# A minibinder against the Meta domain protein of Capnocytophaga

The starting design was a 78-residue minibinder that laid its fourth strand along a strand of the target, a Meta domain protein from Capnocytophaga. All structures and binding effects described here were computed, and none was measured.

Target sequence: MKKIKFLMLLSVAIGLGSCNTARVNSNSLQGEWQLVTMGTTAVTAEAQPTLKLNVKEMKVNGSDSCNTFMGGIVKVSDNELVFSDLASTLMLCPDKMEVADAFGSAMKKVAKYEVKNEQLLLKDDKGTVLLTFAKK

Starting binder: STLRVIVEVDDDDAPPRIYEVPRDGDEAIVPINVDDDDDPDDTVAVRINLGRFDSRDWWFDFPFAGRTVRLRILPAAN

Predicted structure:
Amino acid sequence: MKKIKFLMLLSVAIGLGSCNTARVNSNSLQGEWQLVTMGTTAVTAEAQPTLKLNVKEMKVNGSDSCNTFMGGIVKVSDNELVFSDLASTLMLCPDKMEVADAFGSAMKKVAKYEVKNEQLLLKDDKGTVLLTFAKK
Amino acid sequence: STLRVIVEVDDDDAPPRIYEVPRDGDEAIVPINVDDDDDPDDTVAVRINLGRFDSRDWWFDFPFAGRTVRLRILPAAN
């Protein structure tokens, strides 16, 4: 009886430890990120989108290099990240619209993430890397 | 239908402003002037899209014209 109780307690503790480890992964999203790669193409220094994630408040904002965007985080887990549709300012930046449009289109497809070596990878629902950020 | 938005500016003594703008499907455009004047340098248009977002309590802060602007989306009018 006592030995069985100890084994059950150990199993529960192992399960709880695993849950705690999983939640640490989503906390690594917190902060400011600078886009370095869109798909396989490196972005230029003059047109670098940014991303600020606040997992505590479930908020996202940043720049697509031309306009400021803002919105909510609808879902976040160990590997899932889903944004609301985003609000944005509507300025016209002739030399930056291609980067801004491609970034915005990629952001709409984001469904998964990975944080590794101070890089944030945003992925579609199939796990294809859409955007790679460096920590600011 | 319409979208209702509260706009608050961090340095403004005026009460929060309520905008009611046309809604085209899940999209709406809110023209904002941070000083409530006709100066185009104080004006920015914000496009809002609610396709995956139905926020009665959600709000957004963004910098514009040296100010912090808060947009808060209200429930759709019935």

The binder's A45 and R47 made backbone hydrogen bonds with the target's L90 and S88. The following loop passed the target's D85, and the fifth strand laid W58, F60 and F62 across the target surface from T68 to G72.

## The loop and its flanking strands

Round 1 made R52L in the binder's loop, where arginine had formed a salt bridge with the target's D85 and hydrogen bonds to D85 and K108. The predicted interface was far better than that of the starting design, and the mutation was kept. Leucine rested on the target's G71, the pose shifted, and the binder's N49 gained hydrogen bonds to the target backbone at D85 and A87. A compact hydrophobic side chain probably allowed a fit worth more than the salt bridge.

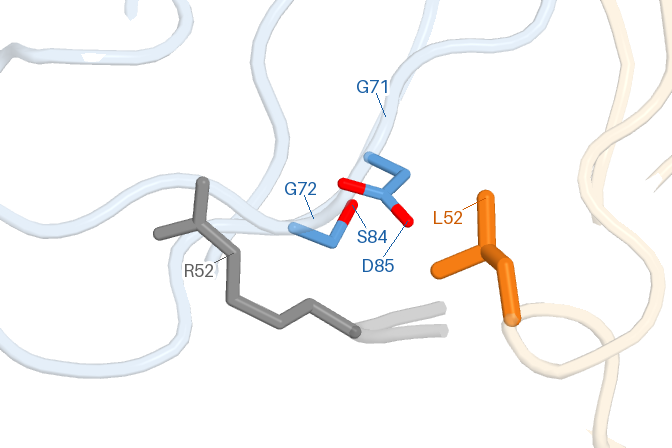
R52L near target G71, G72, S84 and D85 (blue), with the old side chain gray, the new one orange, and the old binder laid onto the new pose. In every panel, a dashed line is a polar contact in that particular model; the description keeps to bonds found in a majority of the models.

Round 2 replaced that hydrogen-bonding asparagine in the fourth strand with N49P. The binder was predicted to gain affinity, and this became the running best. Proline lay against the target's D85, L86 and A87, while the binder's R47 gained a hydrogen bond to the L86 backbone. The ring may have both fitted this surface and stiffened the approach to the loop.

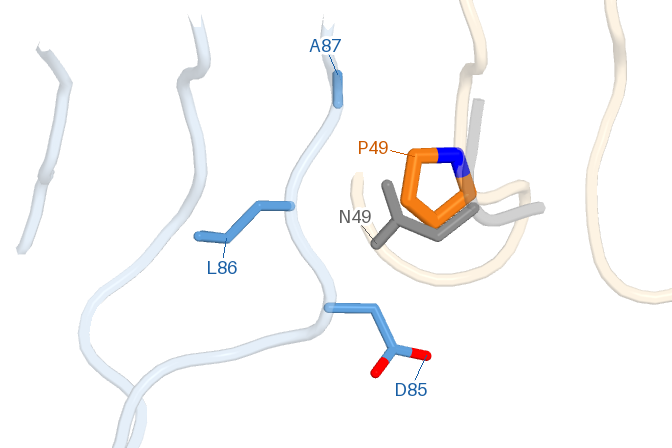
N49P beside target D85, L86 and A87.

Round 3 tried R56Q at a loop arginine that bonded to the backbone of the target's E57. The computed verdict was neutral, so the running best stood. Glutamine only grazed the target's K59, suggesting that the hydrogen bond was dispensable.

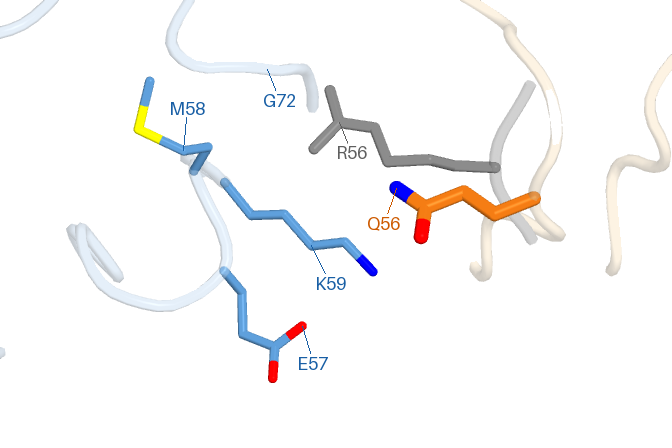
R56Q near target E57, M58 and K59.

Round 4 combined V44F and F60L. The valine had touched the target's T89 and M91, and the phenylalanine its T68, F69, M70, A87 and S88. The modelled interface was worse than that of the running best, and both were dropped. F44 kept the same partners, whereas L60 retained only T68 and M70. Reduced coverage was a plausible cause, though neither mutation was tested alone.

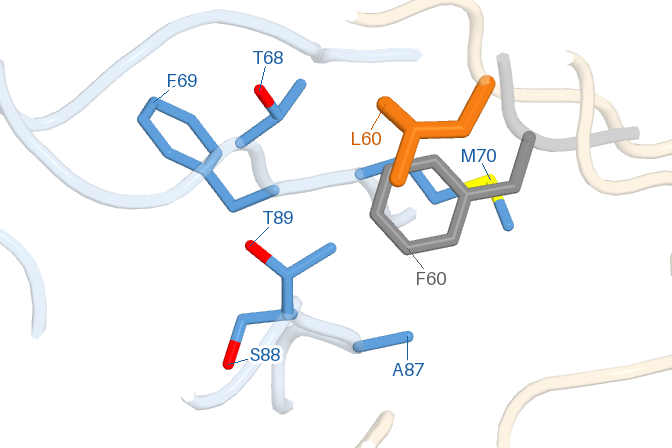
F60L among target T68, F69, M70, A87 and S88.

Round 5 made W58S, removing a ring that spanned the target's K59 and M70 through G72. Predicted affinity stayed level with the running best, which was retained. Serine just brushed the target's M70, while the binder's R47 and L52 found new contacts with target S88 and A87, perhaps compensating.

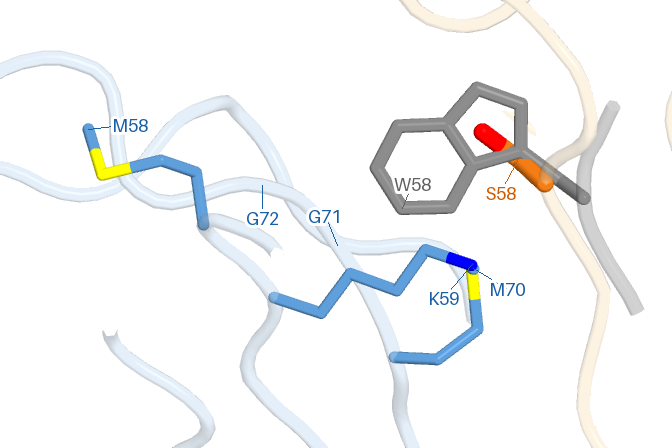
W58S near target K59, M70, G71 and G72.

Round 6 tried V46L in the fourth strand, where valine lightly touched the target's S88 and T89. The computed verdict was a loss, and valine stayed. Leucine pressed on T89, but the binder's F53 and W58 left the target's M70. Extra bulk in the paired strand may have unsettled the neighbouring packing.

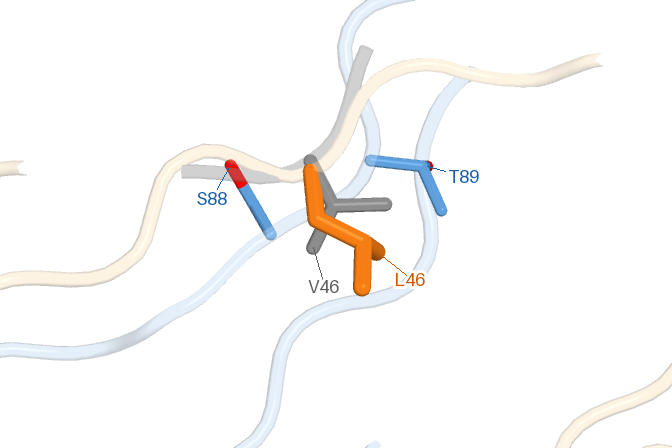
V46L beside target S88 and T89.

Round 7 paired D57E, at a loop residue skimming the target's K59, with F62Y, at a ring lying on the target's T68 and T89. The predicted interface roughly equalled that of the running best, and neither was adopted. Both replacements kept those contacts, as seemed reasonable for such conservative changes.

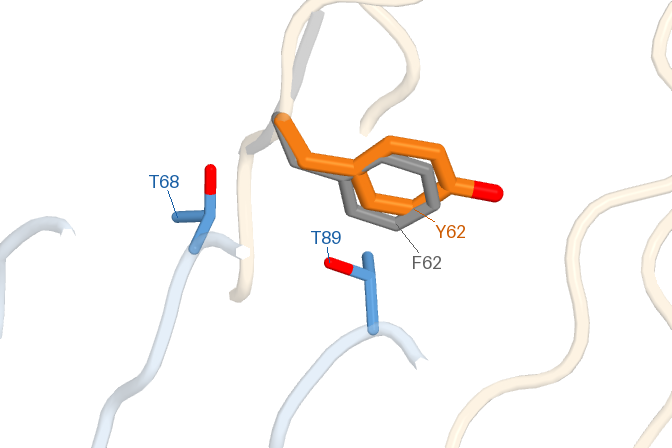
F62Y against target T68 and T89.

Round 8 made R56A, again removing the arginine bonded to the target's E57. Expected affinity was about unchanged, and the running best stood. Alanine made no lasting contact, further evidence that the long side chain contributed little.

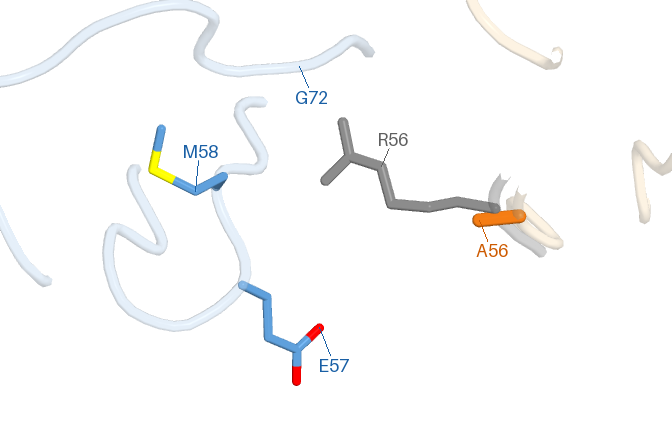
R56A near target E57, M58 and G72.

Round 9 exchanged the same arginine through R56V. The computed verdict was a loss, and the mutation was discarded. Valine had no stable partner, and the binder's F60 lost the target's F69 and S88. Since glutamine and alanine were tolerated, I suspected that valine's branching near the backbone strained the loop.

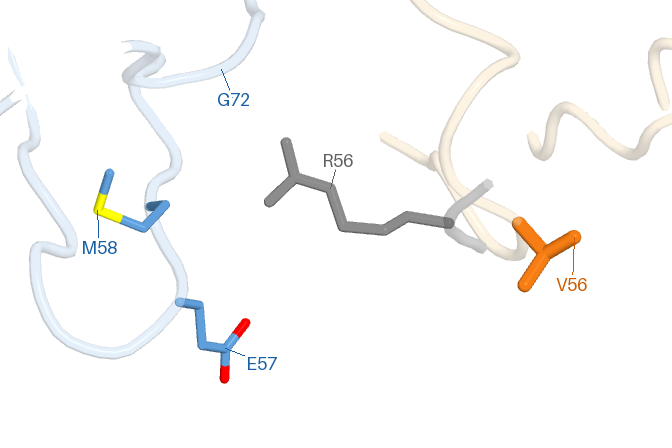
R56V near target E57, M58 and G72.

## The strands facing the target's T68 and D85 to M91

Round 10 made F62L, replacing the ring on the target's T68 and T89. The predicted interface was far worse than that of the running best, so phenylalanine stayed. Leucine reached only T89, and the binder's R47, L52 and F53 also lost contacts. Hydrophobicity alone apparently could not substitute for a broad, flat ring.

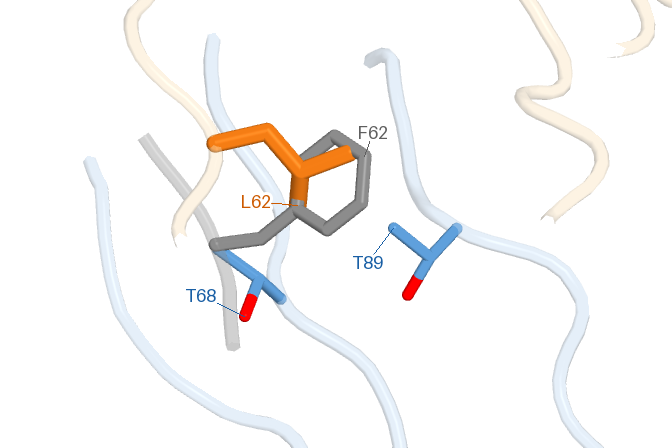
F62L against target T68 and T89.

Round 11 combined V46Y, at the valine grazing the target's S88 and T89, with F62N at that same ring. A large loss of affinity was predicted, and both were rejected. Tyrosine lay on T89, but asparagine scarcely reached the target's T68 and F69. Either added bulk or the missing ring could have been responsible.

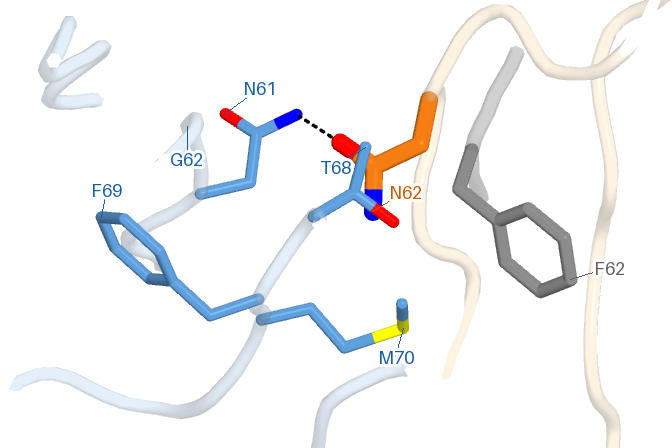
F62N near target T68, F69 and M70, with the old binder laid onto the new pose.

Round 12 tried P49L, where proline sat against the target's D85, L86 and A87. The computed verdict was a large loss, and proline stayed. Leucine touched the same residues, so those contacts did not explain it. Proline's advantage over both asparagine and leucine probably lay in its constrained backbone.

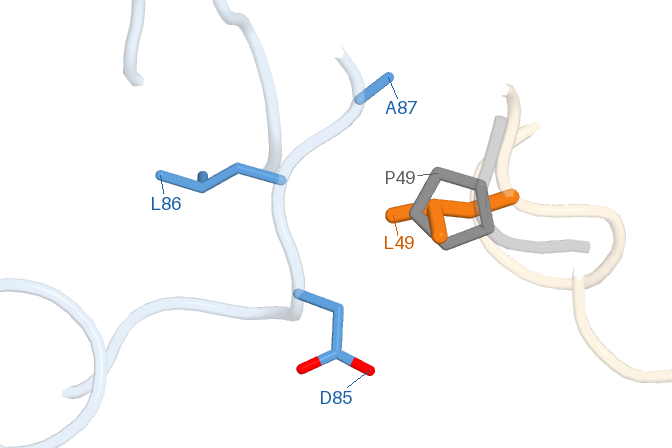
P49L beside target D85, L86 and A87.

Round 13 made F62N alone, taking the ring off the target's T68 and T89. The modelled interface was far worse than that of the running best, and the mutation was dropped. Asparagine held no consistent contact. This change sufficed for a large loss without V46Y, reinforcing the case for an aromatic residue here.

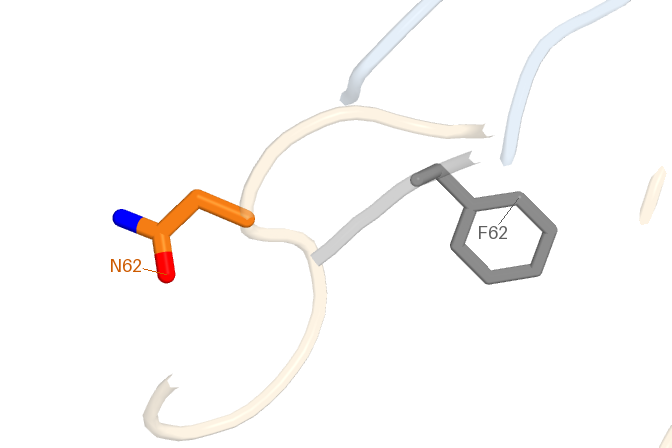
F62N, with the old binder laid onto the new pose and no target residue near enough to draw.

Round 14 tried I29F in the third strand, where isoleucine touched the target's L90. Predicted affinity was on a par with the running best, so isoleucine remained. Phenylalanine also met L90, which seemed to accept either hydrophobic partner.

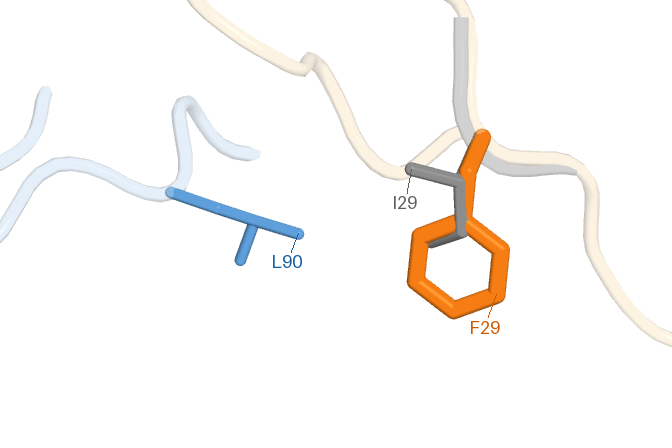
I29F against target L90.

## The rim of the interface and beyond

Round 15 reversed a fifth-strand charge with D61K, where aspartate had only skimmed the target's T68. The computed verdict was a large loss, and aspartate stayed. The lysine's backbone bonded to T68, while the binder's F62 and F64 lost target T68 and M91 respectively. Other contacts formed, leaving the cause unclear, although the charge reversal may have mattered.

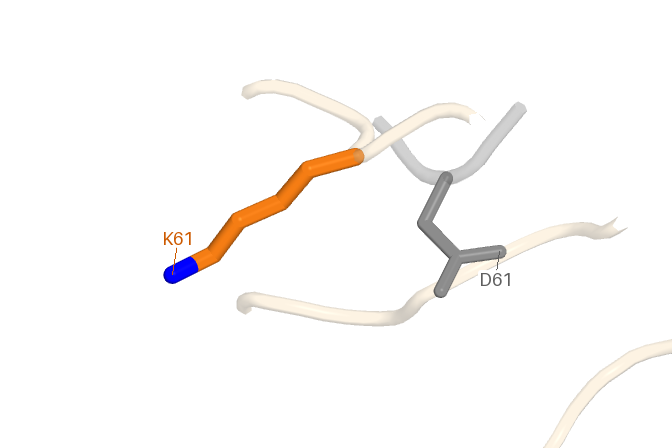
D61K, with no target residue near enough to draw.

Round 16 made D57Y at the loop aspartate that brushed the target's K59. The predicted interface was worse than that of the running best, and the mutation was set aside. Tyrosine lay on the target's K59 and G72 and bonded to its backbone at M58 and I73. However, the pose shifted and the binder's F53, R56 and W58 lost contacts, so accommodating the ring may have cost more than it returned.

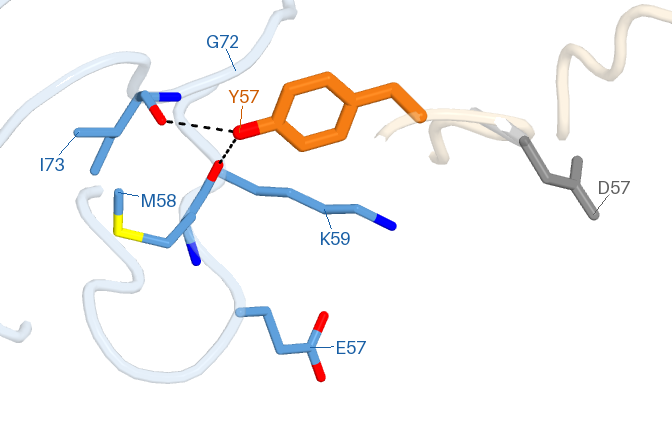
D57Y near target M58, K59, G72 and I73, with the old binder laid onto the new pose.

Round 17 combined P63L, at a fifth-strand proline grazing the target's T68, with L74R, at a sixth-strand leucine without a stable target partner. The binder was predicted to gain affinity, and both were carried forward. L63 just reached the target's M91, and R74 made no lasting contact. Elsewhere, the binder's V46, R47 and F53 gained contacts while V44, F60 and F62 lost some. Removing proline may have relaxed the strand, but neither mutation could be credited separately.

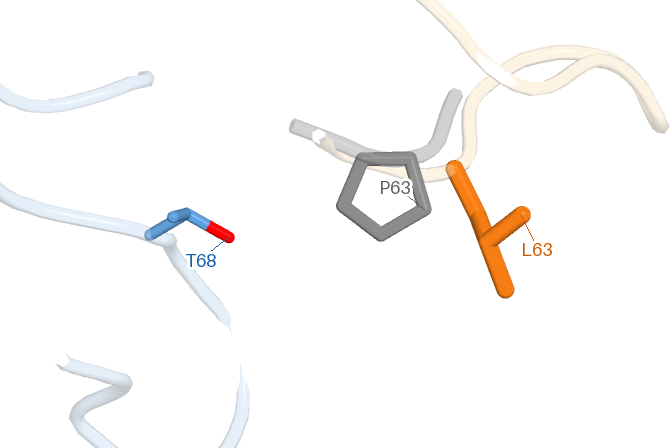
P63L near target T68.

Round 18 tried D42N at a loop position with no consistent target contact. The computed verdict was neutral, and aspartate stayed. Asparagine found no partner either, so this charge probably mattered little.

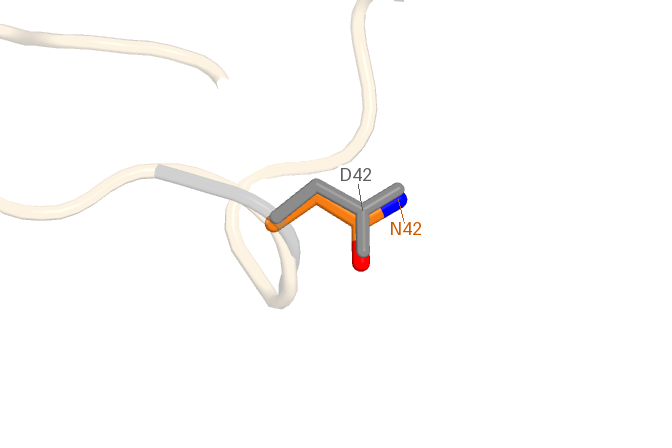
D42N, with no target residue near enough to draw.

Round 19 made A28S at a third-strand alanine that also lacked a regular target partner. The predicted interface about matched that of the running best, which was retained. Serine likewise stayed uninvolved, presumably leaving its hydroxyl nothing to add.

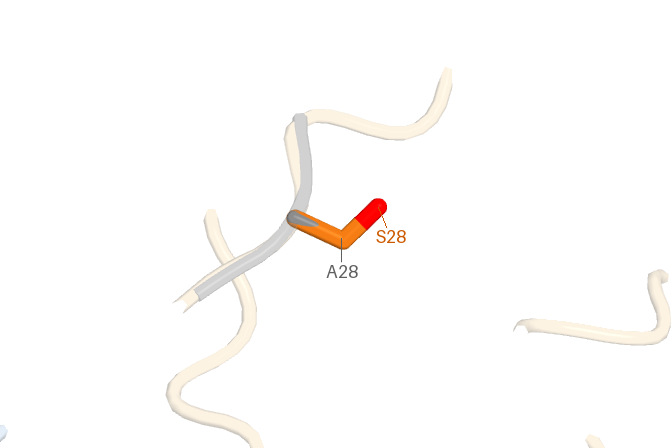
A28S, with no target residue near enough to draw.

## The whole interface

The overall best came from round 17 and carried R52L, N49P, P63L and L74R. Its interface was modelled with confidence and was predicted to be far better than the starting one.

Final binder: STLRVIVEVDDDDAPPRIYEVPRDGDEAIVPINVDDDDDPDDTVAVRIPLGLFDSRDWWFDFLFAGRTVRLRIRPAAN

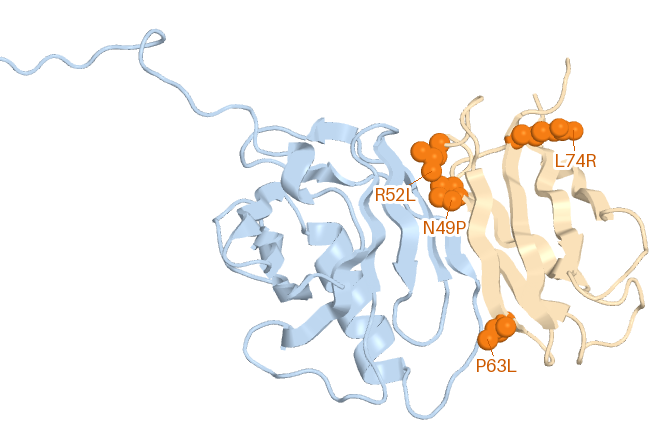
The final complex, with the target pale blue, the binder pale orange and the mutated side chains as orange spheres.

The predictions favored a binder whose A45 and R47 paired with the target backbone at L90 and S88, supported by hydrophobic packing. They preferred proline at binder position 49 against the target's D85 to A87, leucine over arginine at 52, and an aromatic ring at 62 beside the target's T89. Phenylalanine at 60, over the target's M70, and the L63 and R74 combination were also favored, though only on evidence from double mutations.

Binder positions 29 and 58 tolerated the replacements tried, and 56 accepted glutamine or alanine. The predictions argued against valine at 56, extra bulk at 46, tyrosine at 57 and, most strongly, lysine at 61, leucine at 49 or loss of the ring at 62.